# Redesigning a minibinder against a Thioalkalivibrio globin

The target was a globin from Thioalkalivibrio.

Target sequence: MSFSDVHQSYGRCRRAGDFVTRFYEHFLQADPRVKAAFGSTDFSQQKRALGQAISTAISYAEGESFVASTMERMGQVHSREGRVPVEPDLYPIWLDCMVRTAAEIDPRWEPRLEERWRGAMQPAIDLFVRLY

Starting binder sequence: MSREEELKNAAEKAFDKALDAGKSPSEALDEAEKKLKELGLDPKKASSKGIYEYYKIMFYLIQKYLRRRR

Backbone model:
């Protein structure tokens, strides 16, 4: 399955320059558990990791099998006993923030891209929930 | 050169060498991971900051490969 439209939308967001910063502004305000999970972390490394992780998550949804083990290891980091646990009911909130941020920043945003973004992110989210 | 750049450059060199030798992208990622562990970045033992540094590098290599393939 192709998500070229989501790759292109994310590419436009990256050229606009502040996607990950805007995303964290929304995510940290969305639920008090987010600050508990991420609020004491140096965001510079976390922002850079997220920026690359989004592109990889889209590729994972497209069926790139060679990325699966790296995605699985990241999911284990966020599992119940992982080094940075993330409660599974935070992922719908994370996804809403991701879509909101893309809609705000993408200069060519179309309403149909919302379901495309959700579809592109959902396989990685499902994996992380399974590994919790 | 910072430690972060040293780790990224070493992992990238191992990855590229494996691809140049005809290895699969999965095998090339394994070589990059092995190099990072040799240099002291093991995701099983790292702080949470080190874990994000590790995955930043691994995701970078994945996306570099996919862009070249396209």
């Amino acid at each position: 399955m192709s998500f070229s439209d989501v790759h292109q939308s994310y590419g436009r967001c990256r050229r606009a320059g502040d996607f990950v910063t805007r995303f964290y502004e929304h995510f940290l305000q969305a639920d008090p558990r987010v600050k508990a999970a991420f609020g004491s972390t140096d965001f510079s490394q976390q922002k850079r990791a997220l920026g690359q992780a989004i592109s990889t998550a889209i590729s994972y949804a497209e069926g790139e099998s060679f990325v699966a083990s790296t995605m699985e290891r990241m999911g284990q980091v966020h599992s119940r006993e992982g080094r940075v646990p993330v409660e599974p009911d935070l992922y719908p909130i994370w996804l809403d923030c991701m879509v909101r941020t893309a809609a705000e920043i993408d200069p060519r945003w179309e309403p149909r891209l919302e379901e495309r973004w959700r579809g592109a992110m959902q396989p990685a989210i499902d994996l992380f929930v399974r590994l919790y | 050169m910072s430690r972060e750049e040293e780790l990224k450059n070493a992992a990238e060199k191992a990855f590229d060498k494996a691809l140049d030798a005809g290895k699969s992208p999965s095998e090339a990622l394994d070589e990059a991971e092995k190099k990072l562990k040799e240099l002291g970045l093991d995701p099983k033992k790292a702080s949470s900051k080190g874990i994000y540094e590790y995955y930043k590098i691994m995701f970078y290599l994945i996306q570099k490969y996919l862009r070249r393939r396209r």

All structures and effects on binding described here were predicted by computer, and none was measured in a laboratory.

## Ala46Asp + Ser47Glu + Tyr55Trp

The first candidate, Ala46Asp + Ser47Glu + Tyr55Trp, was inferior to the starting design by the score. In the binder's loop, Asp46 added a salt bridge to target Arg83, while Glu47 found no lasting partner. On helix 3, Trp55 kept tyrosine's contacts with target Thr70, Arg73 and Met74, but both it and binder Ile51 lost target Val77. Binder Lys44 also lost its backbone hydrogen bond to Arg83. The larger ring may have fitted poorly, although it was never tested alone. The starting design remained the baseline.

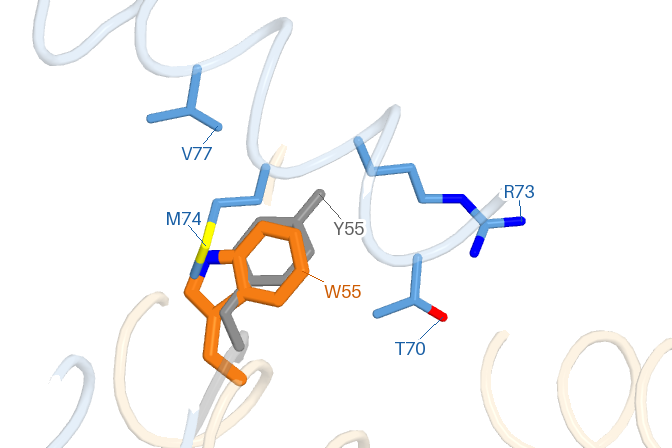
Tyr55Trp beside target Thr70, Arg73, Met74 and Val77, with the old side chain in gray, the new one in orange and target residues in blue. Throughout, dashed lines are the polar contacts of just the one model drawn; the text goes by what most predictions agree on, which may be fewer bonds.

## Lys44Leu

Lys44Leu brought a large predicted gain and became the baseline. At this loop position, lysine had made a backbone hydrogen bond to target Arg83, whereas leucine lay against target Arg73 and Gln76. Binder Pro43 and Tyr54 also settled against Arg73, and binder Ser26 reached target Phe66, although binder Tyr55 and Gln63 gave up some packing. Leucine probably suited the nonpolar stems of the arginine and glutamine, while removing a positive charge from an already positive neighborhood.

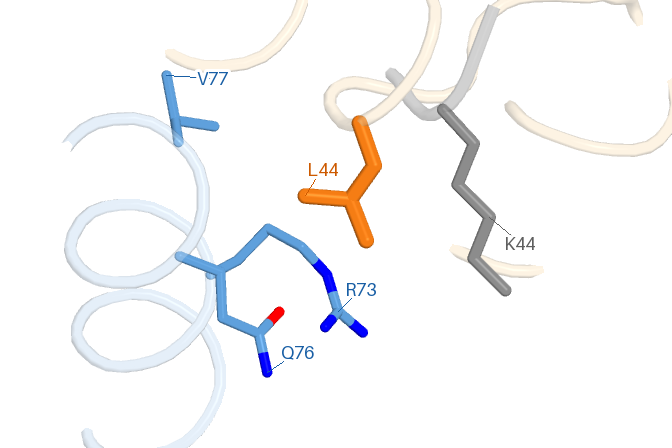
Lys44Leu with target Arg73, Gln76 and Val77.

## Leu29Gln

Leu29Gln was predicted to be very damaging and was dropped. Leucine, on helix 2, had rested against target Phe66. Glutamine kept that contact and added hydrogen bonds to the Phe66 backbone and target Thr70. However, binder Ser26 lost Phe66, and binder Tyr55 lost a hydrogen bond to target His78. The new bonds may not have repaid the cost of stripping water from an amide beside an aromatic ring.

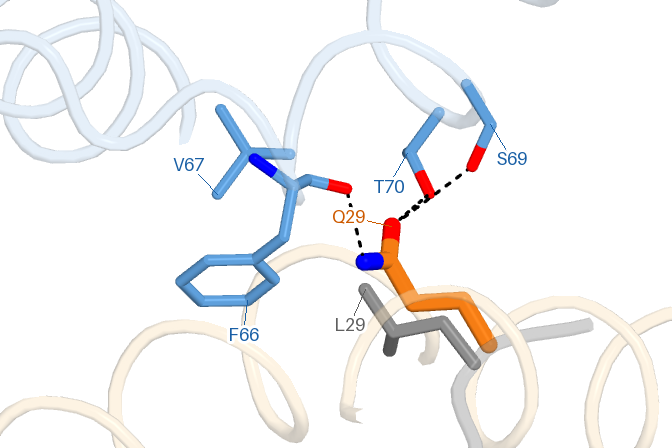
Leu29Gln near target Phe66, Val67, Ser69 and Thr70.

## Lys49His + Arg69Tyr

A large predicted loss followed Lys49His + Arg69Tyr, so the baseline stood. Both positions lay on helix 3. His49 touched target Gln45 just as lysine had, but Tyr69 made no consistent contact where arginine had formed a salt bridge with target Glu64. The bond from binder Tyr55 to target His78 also disappeared. Losing the charge pair seemed the likeliest cause, though the histidine could have contributed.

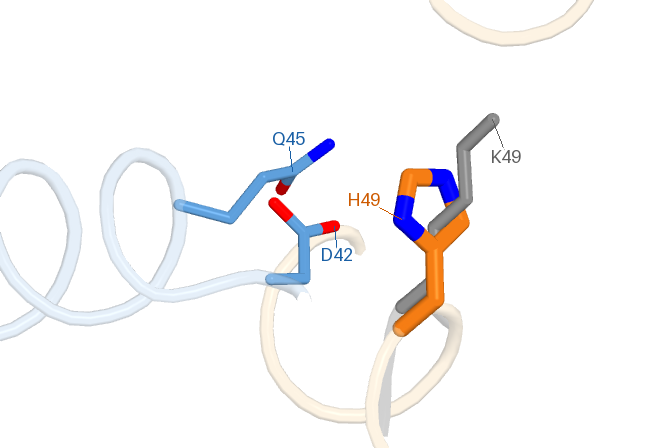
Lys49His beside target Asp42 and Gln45.

## Lys37Ile + Tyr52Phe

Lys37Ile + Tyr52Phe was predicted to be harmless, scoring about level with the baseline, and was not kept. Ile37, on helix 2, removed a positive charge near target Arg73 without forming a stable contact of its own. On helix 3, Phe52 retained target Gln45 and Gln46 and exchanged target Ala49 for Phe38. Unless the two changes offset each other, neither that repulsion nor the tyrosine hydroxyl appeared to matter much.

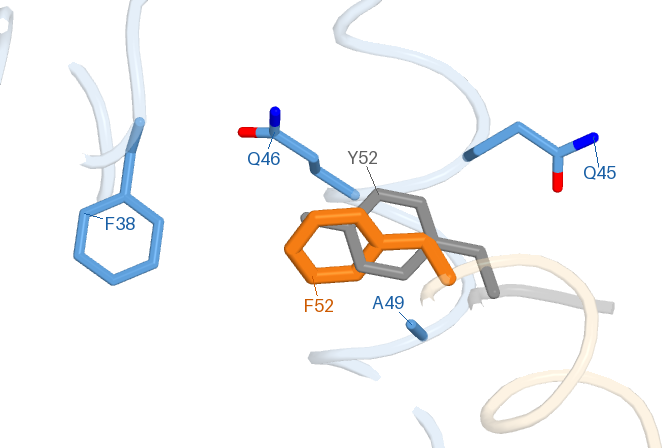
Tyr52Phe among target Phe38, Gln45, Gln46 and Ala49.

## Leu29Met + Tyr52Gln

Leu29Met + Tyr52Gln was superior by the score, and both changes entered the baseline. Met29 lay against target Phe66 as leucine had, while binder Gln52 kept target Gln45 but let go of Gln46 and Ala49. Binder Glu33 gained packing against target Arg73. Flexible methionine may have fitted the ring better, or glutamine may have suited its polar neighbor, but the contacts did not settle this. Binder Tyr55 lost its bond to target His78 here too, suggesting that the bond was dispensable.

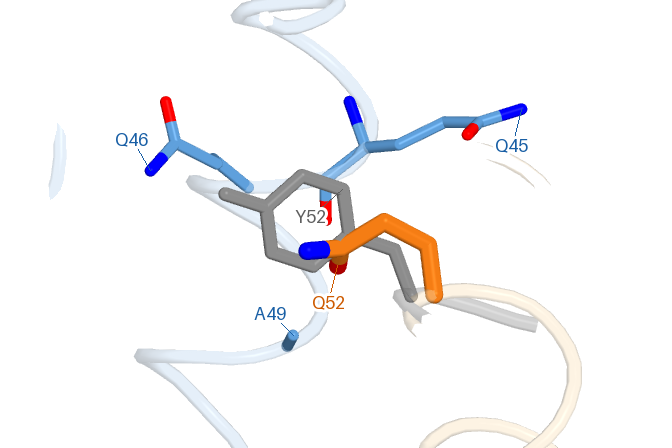
Tyr52Gln with target Gln45, Gln46 and Ala49.

## Met29Asp

Met29Asp was predicted to be severely harmful, and methionine stayed. Aspartate traded the packing against target Phe66 for a hydrogen bond to target Thr70. Elsewhere, binder Gln63 gained a hydrogen bond to target Thr56, and binder Glu33 lost its packing against target Arg73. Together with the earlier glutamine, this suggested that position 29 needed a hydrophobic side chain more than extra hydrogen bonds.

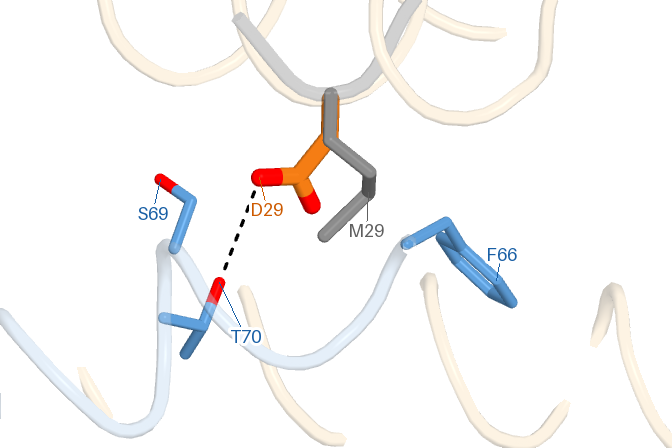
Met29Asp beside target Phe66, Ser69 and Thr70.

## Phe59Ser

Phe59Ser gave a predicted loss and was set aside. From the middle of helix 3, phenylalanine had spanned target Gln52, Ala53, Thr56 and Met74. Serine still touched target Gln52 and formed a hydrogen bond with Thr56, but no longer reached the other two. Binder Tyr55 also lost target Ala49. A small hydroxyl group apparently could not replace the broad surface that the ring had buried.

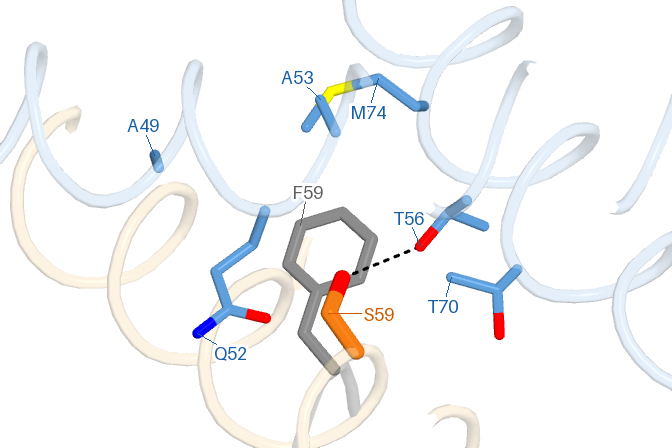
Phe59Ser amid target Ala49, Gln52, Ala53, Thr56, Thr70 and Met74.

## Ala46Ile + Leu66Trp

By the score, Ala46Ile + Leu66Trp was far inferior, leaving the baseline unchanged. Ile46 preserved the loop's backbone hydrogen bond to target Arg83. Near the end of helix 3, Trp66 kept leucine's contact with target Phe66 and added target Ser59, while binder Phe59 lost target Met74. Extra bulk at either site may have shifted the helix, but these modest differences did not explain so large an effect.

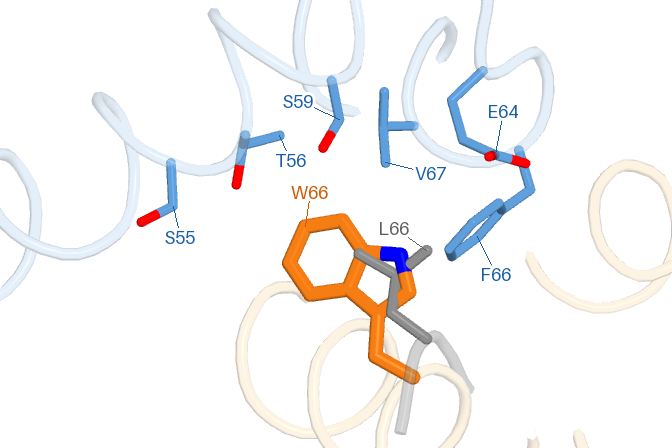
Leu66Trp near target Ser55, Thr56, Ser59, Glu64, Phe66 and Val67.

## Gln52Asp

The binder change Gln52Asp was predicted to be harmful and was not adopted. Aspartate touched target Gln45, as glutamine had. Nearby, binder Tyr55 lost target Ala49 and gained a hydrogen bond to the backbone of target Met74. The contacts offered no clear cause, though aspartate's added charge or its low tendency to form helices could have played a part.

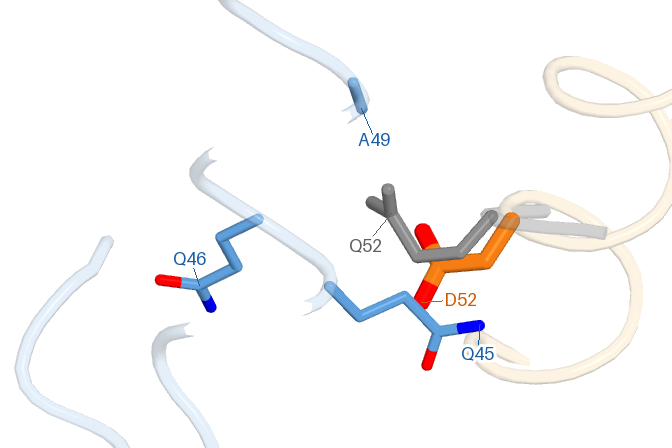
Binder Gln52Asp with target Gln45, Gln46 and Ala49.

## Ser48Gln

Ser48Gln was predicted to be tolerated, with no real advantage, so the baseline kept serine. At the start of helix 3, serine had only grazed target Thr41, and the longer glutamine reached it with a hydrogen bond. Binder Tyr55 meanwhile lost target Ala49. A bond at the rim of an interface competes with water, which may be why this one added so little.

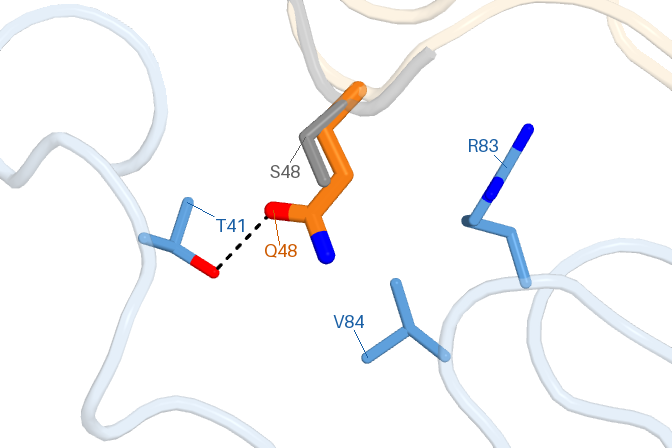
Ser48Gln beside target Thr41, Arg83 and Val84.

## Tyr55Phe + Tyr65Val + Leu66Lys

Tyr55Phe + Tyr65Val + Leu66Lys was predicted to be advantageous, and all three helix 3 changes were carried forward. Where Tyr55 had touched target Ala49 and Met74, Phe55 nestled among target Thr70, Arg73, Met74 and Val77. Shedding the hydroxyl plausibly helped the ring sit in this largely nonpolar patch.

Val65 and Lys66 both maintained contact with target Phe66, and the lysine added hydrogen bonds to target Ser55 and Ser59. Lysine can serve both roles because its amine sits at the end of a long hydrocarbon chain. Binder Arg69 also reached Phe66, binder Ser26 moved from that ring to target Ser65, and binder Lys56 no longer sat near the like charge of target Arg48. No single change could be given the credit.

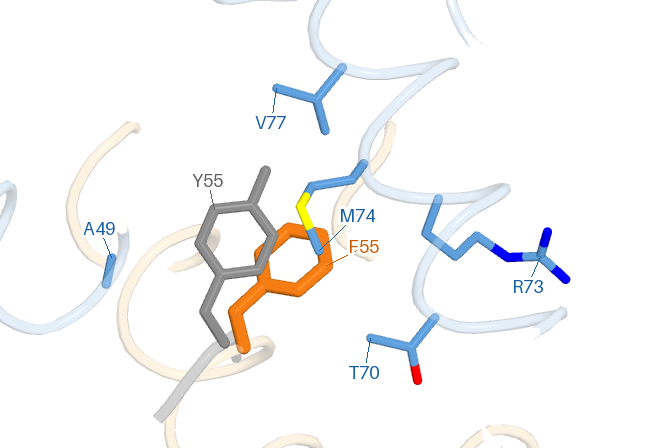
Tyr55Phe among target Ala49, Thr70, Arg73, Met74 and Val77.

## Gln63Asp

Gln63Asp produced no clear predicted gain or loss and was not retained. The helix 3 glutamine had merely brushed target Gln52 and Ser55, and aspartate had no persistent partner. This position seemed to contribute little to the interface at this stage.

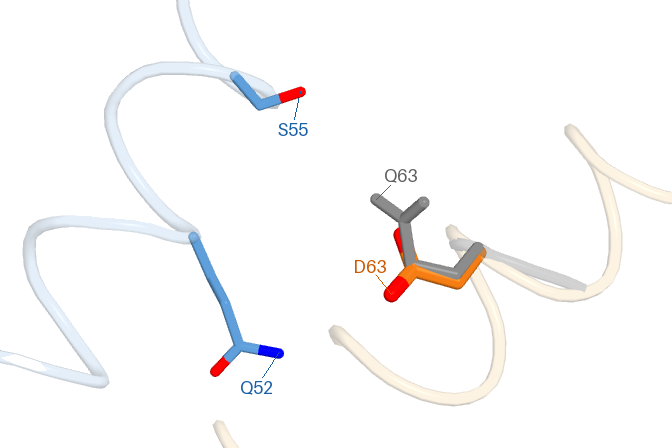
Gln63Asp near target Gln52 and Ser55.

## Lys45Arg + Phe55Asn + Ile62Val

Lys45Arg + Phe55Asn + Ile62Val led to a heavy predicted loss and was discarded. In the loop, Arg45 stayed on the fringe of target Arg83, like lysine before it. Asn55 gave up the ring's packing against target Thr70, Arg73, Met74 and Val77, leaving only glancing contact with target Gln52 and Met74. On the same helix, Val62 held target Phe66 and Val67 but lost Thr70. Reduced hydrophobic packing was the probable cause, and a new hydrogen bond from binder Asp30 to target Ser69 did not rescue the candidate.

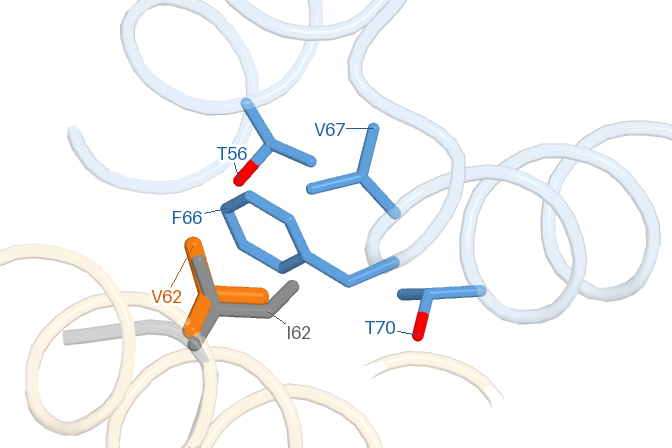
Ile62Val with target Thr56, Phe66, Val67 and Thr70.

## Glu33Asp + Lys45Gln + Phe59Asn

Glu33Asp + Lys45Gln + Phe59Asn was inferior by the score, and the baseline held. On helix 2, the shorter Asp33 preserved the salt bridge to target Arg73 but not the packing against it. Gln45 remained marginal to target Arg83. Asn59 kept only target Gln52, losing Ala53, Thr56 and Met74, while binder Asp30 again bonded to target Ser69. The result echoed Phe59Ser, although the other changes may have shared the blame.

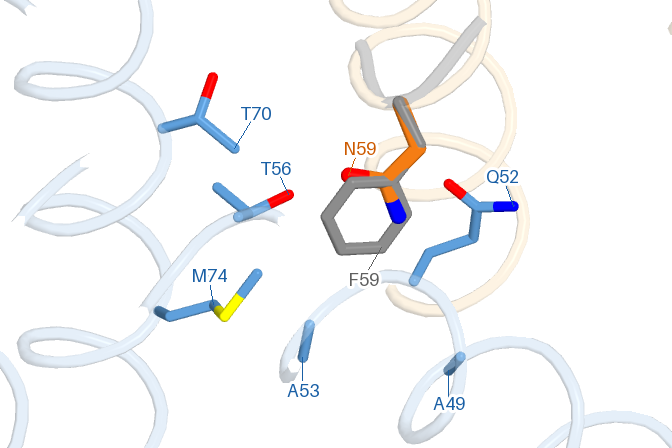
Phe59Asn amid target Ala49, Gln52, Ala53, Thr56, Thr70 and Met74.

## Pro25Ala + Ser26Ala + Ile51Val

Pro25Ala + Ser26Ala + Ile51Val was predicted to be harmless but no better, and did not replace the baseline. On helix 2, Ala25 kept proline's contact with target Phe66, and Ala26 touched that ring as well as serine's partner, target Ser65. On helix 3, Val51 still met target Val77 and Arg83. These smaller side chains preserved the existing contacts, which probably explained the even result.

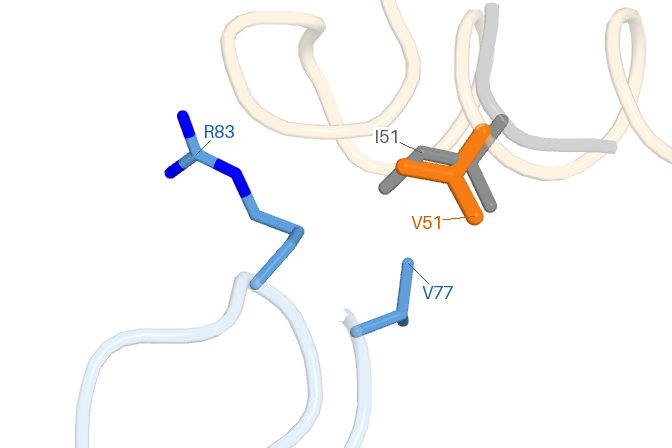
Ile51Val beside target Val77 and Arg83.

## Ala46Ser + Ser48Ala + Ile62Thr

Ala46Ser + Ser48Ala + Ile62Thr was predicted to be damaging and was not kept. Ser46 lost the backbone hydrogen bond to target Arg83, though binder Lys45 picked one up, and Ala48 lost serine's faint contact with that arginine. Thr62 retained target Phe66 and Val67 but, like valine, missed Thr70. Binder Phe59 reached Thr70 instead, and binder Asp30 bonded to target Ser69. Isoleucine's longer nonpolar reach may have mattered, but position 62 was never changed alone.

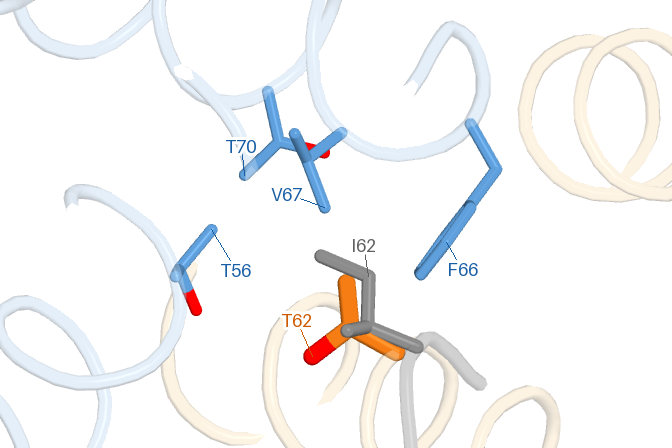
Ile62Thr with target Thr56, Phe66, Val67 and Thr70.

## The final design and what the target wants

The best design came from the Tyr55Phe + Tyr65Val + Leu66Lys candidate and also carried Leu29Met, Lys44Leu and Tyr52Gln. It was far superior to the start by the score, and its interface was predicted with confidence.

Final binder sequence: MSREEELKNAAEKAFDKALDAGKSPSEAMDEAEKKLKELGLDPLKASSKGIQEYFKIMFYLIQKVKRRRR

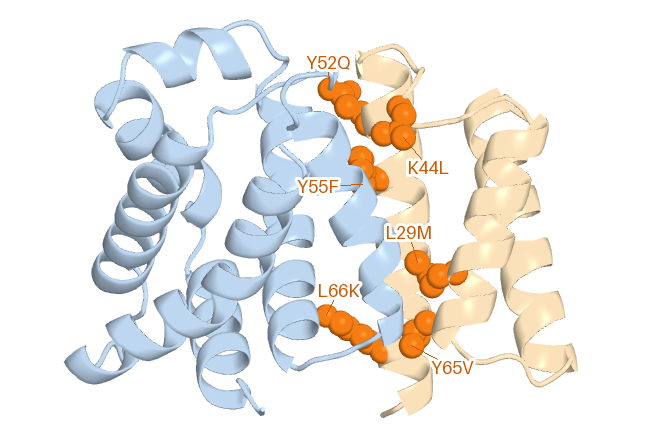
The whole final complex, with the target in pale blue, the binder in pale orange and side chains that differ from the start as orange spheres.

The predictions favored a hydrophobic face on binder helix 3, with Phe55 against target Thr70, Arg73, Met74 and Val77, Phe59 across target Gln52, Ala53, Thr56 and Met74, and Ile62 against target Phe66, Val67 and Thr70. They also favored surrounding target Phe66 with nonpolar surface, including methionine or leucine at binder position 29. Leucine at binder position 44, near target Arg73 and Gln76, gave the clearest predicted gain from a single change.

Around that core, the preferred design paired binder Arg69 with target Glu64, binder Glu33 with target Arg73, and binder Lys66 with target Ser55 and Ser59, while binder Ala46 made a backbone hydrogen bond to target Arg83. Binder positions 25, 26, 37, 48, 51 and 63 appeared more forgiving, and position 52 accepted glutamine or an aromatic ring.

The predictions argued against polar residues at binder position 29, small polar residues at 59 and aspartate at 52. On the weaker evidence of combined changes, they also disfavored tryptophan or asparagine at 55, shorter side chains at 62, added bulk at 46 and 66, and losing Arg69. Extra hydrogen bonds were repeatedly predicted to be a poor exchange for hydrophobic packing in the core.